# A helical minibinder against methylglyoxal synthase

The starting design is a 92-residue minibinder that lays two helices and their connecting loop against methylglyoxal synthase from Thomasclavelia. All structures and outcomes described here are computed, not measured.

Target sequence: MNIALIAHDQKKKELIDFVKDNEKLFSKHTLYGTGTTGKKIMENTNLHIARFLSGPYGGDQQIGNLIALGQMDMVFFFRDPLTAQPHEPDISALMRLCDVHSIPLASNKATALIFLNIL

Starting binder sequence: MSESERDEEIIAEIRRDLAETARFILDQAAREYEEDGDDLDEDFLKAARKLNRYNFKVLEAIAKGAPVSEVERRYRKFERAAREFLRVLERR

Structure prediction before any mutation:
Amino acid sequence: MNIALIAHDQKKKELIDFVKDNEKLFSKHTLYGTGTTGKKIMENTNLHIARFLSGPYGGDQQIGNLIALGQMDMVFFFRDPLTAQPHEPDISALMRLCDVHSIPLASNKATALIFLNIL
Amino acid sequence: MSESERDEEIIAEIRRDLAETARFILDQAAREYEEDGDDLDEDFLKAARKLNRYNFKVLEAIAKGAPVSEVERRYRKFERAAREFLRVLERR
């Protein structure tokens, strides 16, 4: 599967730890991540991550393009719901795209743990 | 070939170009990360963001079933953004 790995700043460590703890499962798939998140995952694992641009520079638009092209199968987006994100991509737009294209989206660790069962 | 079949071929060609461009931007970003680390050139970032945005606007029109003429109108804007992106790459 083609899997996108994205997190807001306050959730990056949680996502990186989640991926590291389940590295063997993720290694079976083609992985994409935003520039900083992808870099930090590769620094902490032996995974290869195709790096989008960072969130402030339109990484979400790159993900949106792949979803609309039918080239993204699953999205992990550990969002921070408690902090205003004025420079972050429109999260609602990405969620809407996932709904339109029937793409599984895990926006938190509990949902992500459920998704591990199908990796 | 019917008009509907011709329209479908036009859309398919446009989708292929959009897919190739989305991949091309990823590959160029990978090269920039290797050369410059995470401190990427601002002109590159702005041009890439604009191209990704217009790439998406064409895909959006296709997904909504817009007339081929509208898809082609958006595609011409995408092509202009693609040329601008290539000019930015040449200056680096």

Residues belong to the binder unless marked as the target's. On helix 1, R15, R23 and Y33 hydrogen-bond to the target's A68 backbone, Y32 and F52 backbone respectively, while A19 and L26 rest on target L69 and F52. In the loop, D38 forms salt bridges with target K39 and R51. Helix 2 runs from L45, against target L53 and Y57, past target Q61 and Q62, to L59, against target N65, A68 and L69.

Each variant is made from and compared with the baseline, the best design so far.

## I25L, F44L, L45E and R53N

This variant is predicted to perform far worse than the baseline. L45 lies against target L53 and Y57, whereas E45 keeps only the tyrosine. L44 loses a glancing contact with target L53, N53 loosens against target Q61, and position 25 stays marginal. Placing a charge beside a hydrophobic patch is a plausible cause, though it is not tested alone.

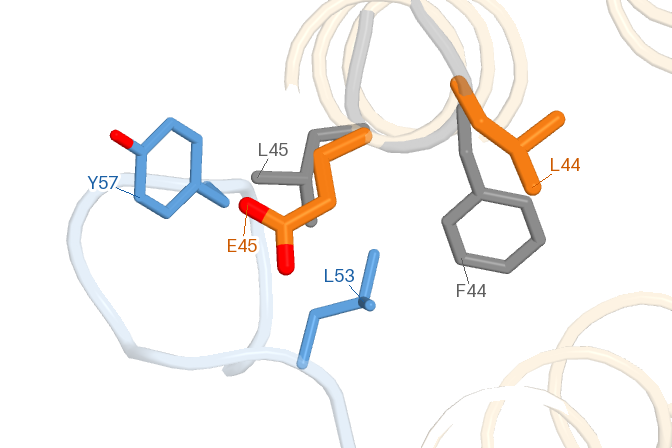
L45E and F44L near target L53 and Y57, with old side chains gray, new ones orange and target residues blue. Dashes in these pictures mark polar contacts in a single prediction; the text goes by what most predictions agree on, which may be fewer bonds.

## A22S, L45V, R49M and K57R

The predicted consequence of these replacements is weakened binding. The shorter V45 no longer reaches target L53 or Y57. M49 stays against target Y57 but cannot make arginine's hydrogen bond to the target P56 backbone. Position 22 remains peripheral, and position 57 has no lasting contact. The losses at 45 and 49 could both contribute.

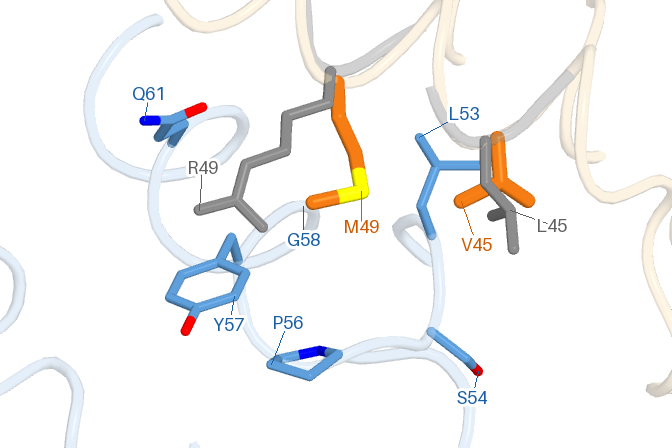
R49M and L45V beside target L53, P56 and Y57.

## N52T

For the N52T variant, the predicted affinity improves. Threonine retains asparagine's contact with target Q62 and the backbone hydrogen bond with target N65, and adds packing against target Q61. Its compact, branched side chain probably fits better against the two glutamines. N52T is carried forward.

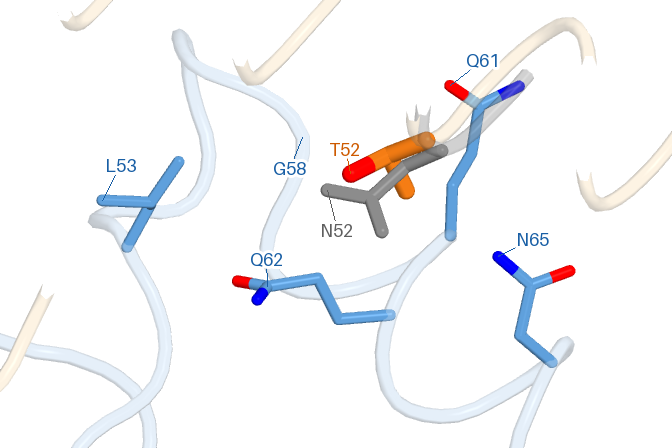
N52T among target Q61, Q62 and N65.

## Y33D, E42I, R49I and F56S

In the prediction, this variant fares far worse than the baseline. D33 gains a salt bridge with target R51 but gives up the hydrogen bond to the target F52 backbone, and D38 loses its bridges to target K39 and R51. The two aspartates may compete for one basic patch.

I49 also loses the bond to target P56, and I42 a light touch on target Y57. S56 trades packing on target N65 and L97 for hydrogen bonds to target Q61 and N65, while L40 newly meets target Y57. Together, the gains do not offset the losses.

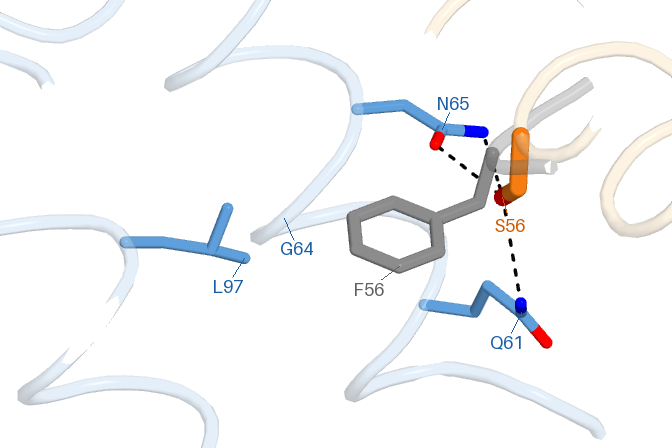
F56S near target Q61, N65 and L97.

## A48T

A48T weakens the modelled binding. Alanine only grazes target L53, while threonine sits firmly against it, so the contacts do not explain the decline. Threonine's lower preference for helices may matter in this baseline.

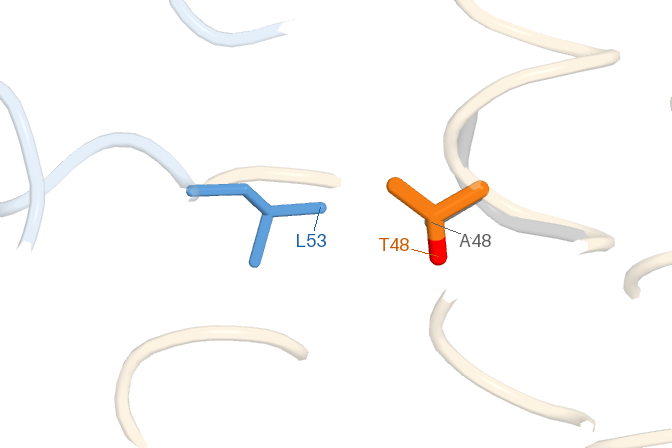
A48T next to target L53.

## R15Q, L26F, D38E and L59V

For this variant, the computed affinity declines sharply. No reliable bound arrangement emerges, so the new contacts are unknown. The replacements alter sites across the interface: R15's bond to target A68, L26's packing on target Y32 and F52, D38's salt bridges, and L59's seat on target N65, A68 and L69. None can be blamed individually.

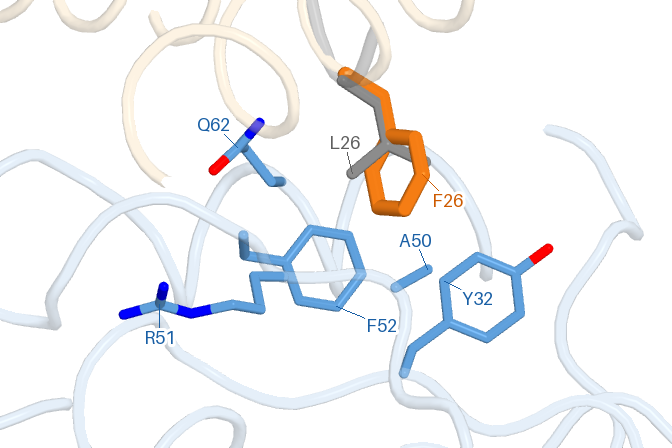
L26F, laid onto the baseline's pose, near target Y32 and F52.

## L18M

The L18M variant is predicted to perform on par with the baseline. Both side chains only brush target L69, although R15 now also leans on that leucine. A similarly sized hydrophobic residue seems to change little at this edge, and L18 stays.

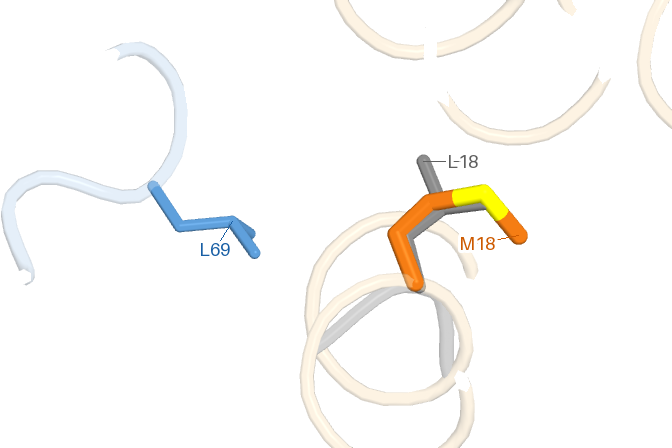
L18M beside target L69.

## A19L, R49M, N55M and F56G

The expected consequence of this set is strengthened binding. L19 keeps alanine's contact with target L69 and extends to target Q71, and R15 gains packing on target L69. M55 lies against target N65 as asparagine did. M49 holds target Y57 without the bond to target P56, and G56 gives up phenylalanine's contact with target L97 and the backbone bond with target N65.

Added nonpolar surface at 19 and 55 may outweigh these losses, but the credit cannot be divided. All four replacements join N52T in the baseline.

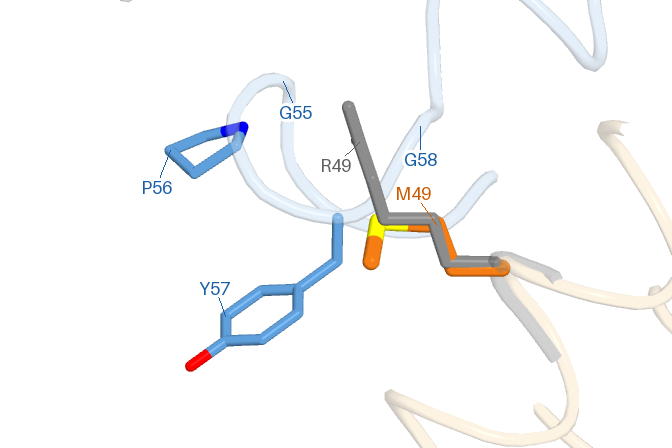
R49M against the target loop containing P56 and Y57.

## R23F

For R23F, the predicted affinity falls steeply. In the baseline, R23 hydrogen-bonds to target Q71; with phenylalanine, the binder cannot be placed with confidence. A rigid, nonpolar ring may fit poorly at this partly polar site, but there is no dependable structure to confirm that.

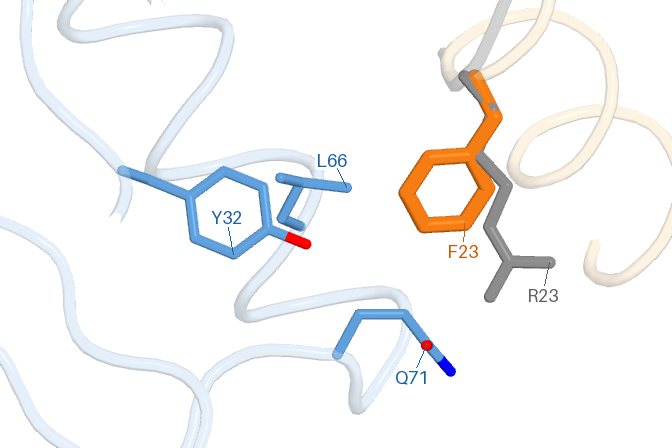
R23F, superimposed on the baseline's pose, near target Y32, L66 and Q71.

## L26P

Against the target, L26P is modelled as far worse than the baseline. Leucine covers the aromatic rings of target Y32 and F52, whereas proline only skims target R51 and Q62. Proline also lacks the backbone NH that a helix uses for hydrogen bonding, so it probably distorts helix 1 as well.

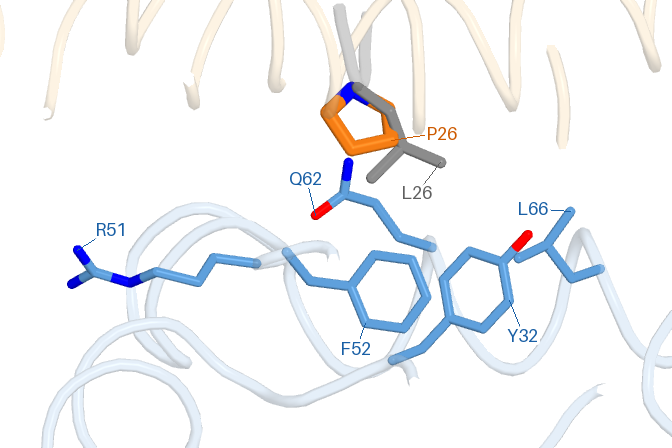
L26P near target Y32, R51, F52 and Q62.

## R15Q, F44Y, A48V and M55F

The computed result is greatly weakened binding, with no trustworthy placement of the binder. In the baseline, R15 bonds to the target A68 backbone, M55 meets target N65, and F44 and A48 lie at the fringe of target L53. Glutamine's shorter reach or the extra bulk elsewhere could be responsible.

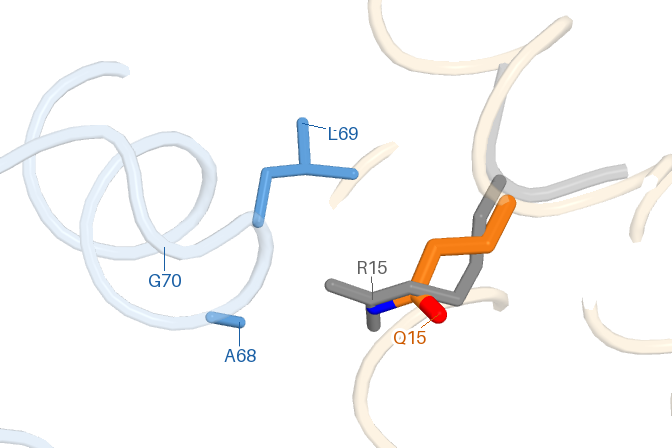
R15Q, overlaid on the baseline's pose, beside target A68, L69 and G70.

## L19Y, I25G, Y33P and F44H

For this variant, the expected affinity drops a long way. Y19 keeps target Q71 but leaves target L69, and G25, P33 and H44 make no persistent contact. Y33's hold on target R51 and F52 is gone, as are R23's bond to target Q71 and D38's bridge to target K39. Glycine and proline both destabilize helices, which may explain why the losses spread to unchanged residues.

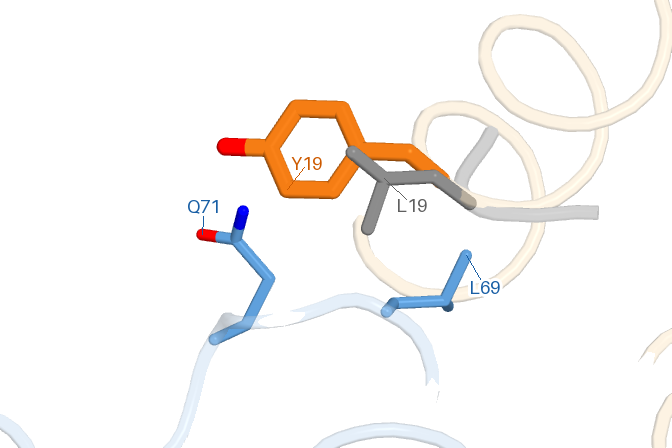
L19Y beside target L69 and Q71.

## R23K, D27E, Y33R and K64R

This variant is predicted to match the baseline, and it is not carried forward. R33 reproduces tyrosine's packing on target R51 and its bond to the target F52 backbone, despite bringing two positive charges close. K23 gives up the bond to target Q71, while positions 27 and 64 stay off the interface. Keeping the contacts at 33 appears to matter more than keeping the ring.

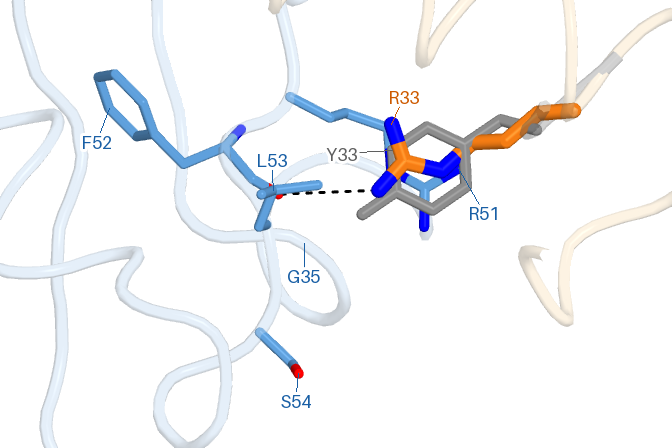
Y33R near target R51 and F52.

## R15K, L26M, A29S and G56L

These replacements lead to weaker predicted binding. K15 still rests on target L69 but loses the hydrogen bond to the target A68 backbone. M26 adds target A50 to its aromatic partners, L56 restores a backbone bond with target N65, and position 29 remains marginal. The bond at 15 is the clearest loss and therefore a suspect, though an unproven one.

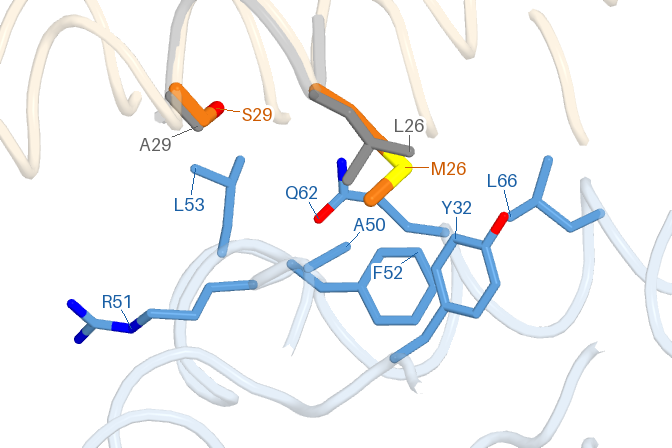
L26M and A29S near target Y32, A50, R51, F52 and L53.

## R23H, L26K, D38E and M49I

For this variant, the modelled affinity holds steady. K26 lies on target Y32 and F52 as leucine did, presumably through the hydrocarbon part of its side chain. E38 bridges to target R51 and touches target K39 without a salt bridge, and I49 keeps target Y57. H23 lacks the bond to target Q71, suggesting that losing this bond does not by itself explain R23F. The baseline is unchanged.

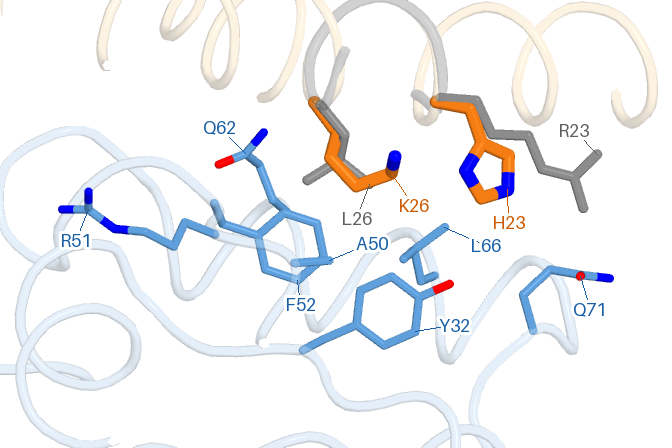
L26K and R23H near target Y32, F52 and Q71.

## L19H, A22W, I25T and D38L

This variant is expected to perform far worse than the baseline, and its bound position is uncertain. A22 sits close to target L66, where tryptophan may not fit, and leucine cannot form D38's salt bridges. L19's packing on target L69 and Q71 and I25's slight contact with target Q62 may also suffer. These effects cannot be separated.

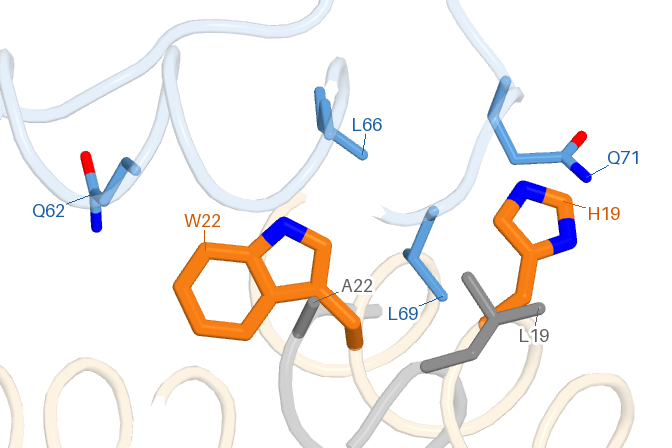
L19H and A22W with target L66, L69 and Q71.

## L19T

The predicted consequence of L19T is preserved binding. Threonine keeps the contact with target Q71 and loses the one with target L69, which suggests that leucine's full reach is dispensable here. With no clear gain, L19 stays.

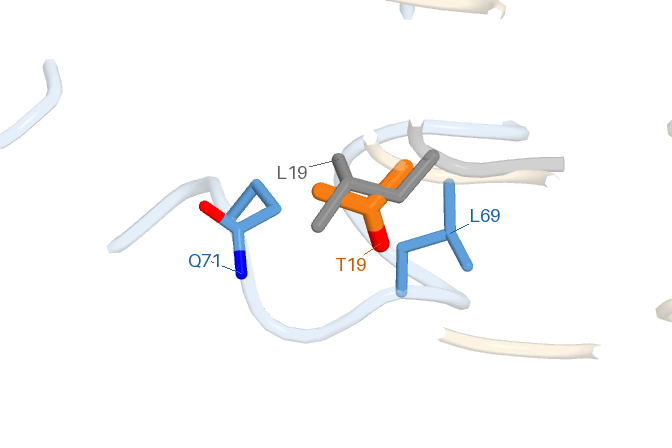
L19T beside target L69 and Q71.

## A48T on the current baseline

For A48T, the computed affinity now holds steady. Threonine again presses against target L53, while R15 loses its packing on target L69. The same replacement was unfavorable before A19L, R49M, N55M and F56G, so its effect seems to depend on the surrounding sequence, in a way the contacts leave unexplained. It is not kept.

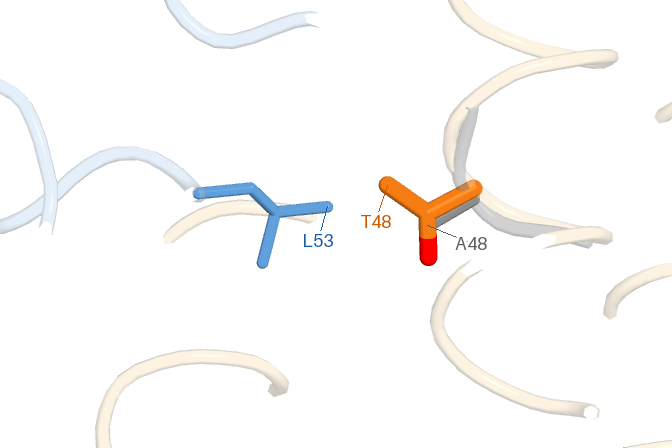
A48T beside target L53.

## The resulting design

The best design overall carries A19L, R49M, N52T, N55M and F56G. It is predicted to bind better than the starting design, and its interface is modelled with confidence.

Final binder sequence: MSESERDEEIIAEIRRDLLETARFILDQAAREYEEDGDDLDEDFLKAAMKLTRYMGKVLEAIAKGAPVSEVERRYRKFERAAREFLRVLERR

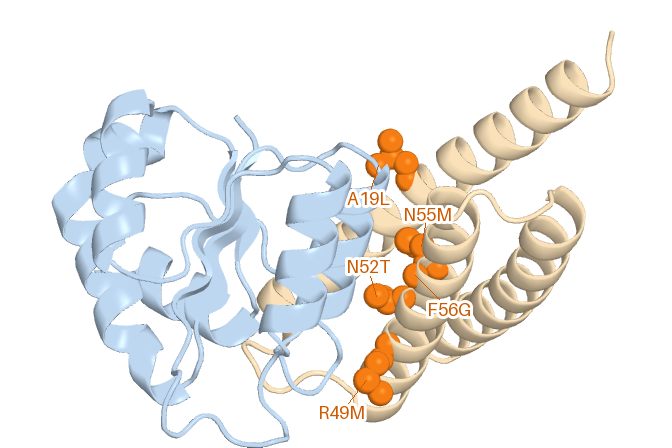
The whole final complex, with the target pale blue, the binder pale orange and side chains that differ from the start as orange spheres.

## What this target wants from a binder

On helix 1, the predictions favor arginine at 15, reaching the target A68 backbone, and leucine or threonine at 19, beside target Q71. Position 23 accommodates arginine, lysine or histidine. Position 26 suits a side chain with enough hydrocarbon to cover target Y32 and F52, such as leucine or lysine. Tyrosine or arginine at 33 can lie along target R51 and bond to the target F52 backbone. In the loop, an acidic residue at 38 complements target K39 and R51.

On helix 2, they favor leucine at 45 and methionine or isoleucine at 49 against target Y57. Threonine at 52, against target Q61 and Q62, is the only gain traced to a single replacement. M55 and L59 cover the target surface around N65, and position 56 needs no large side chain.

The predictions argue most directly against phenylalanine at 23 and proline at 26. Evidence from combined replacements also disfavors helix breakers elsewhere in helix 1, a short or charged residue at 45, replacing R15, and removing the charge at 38.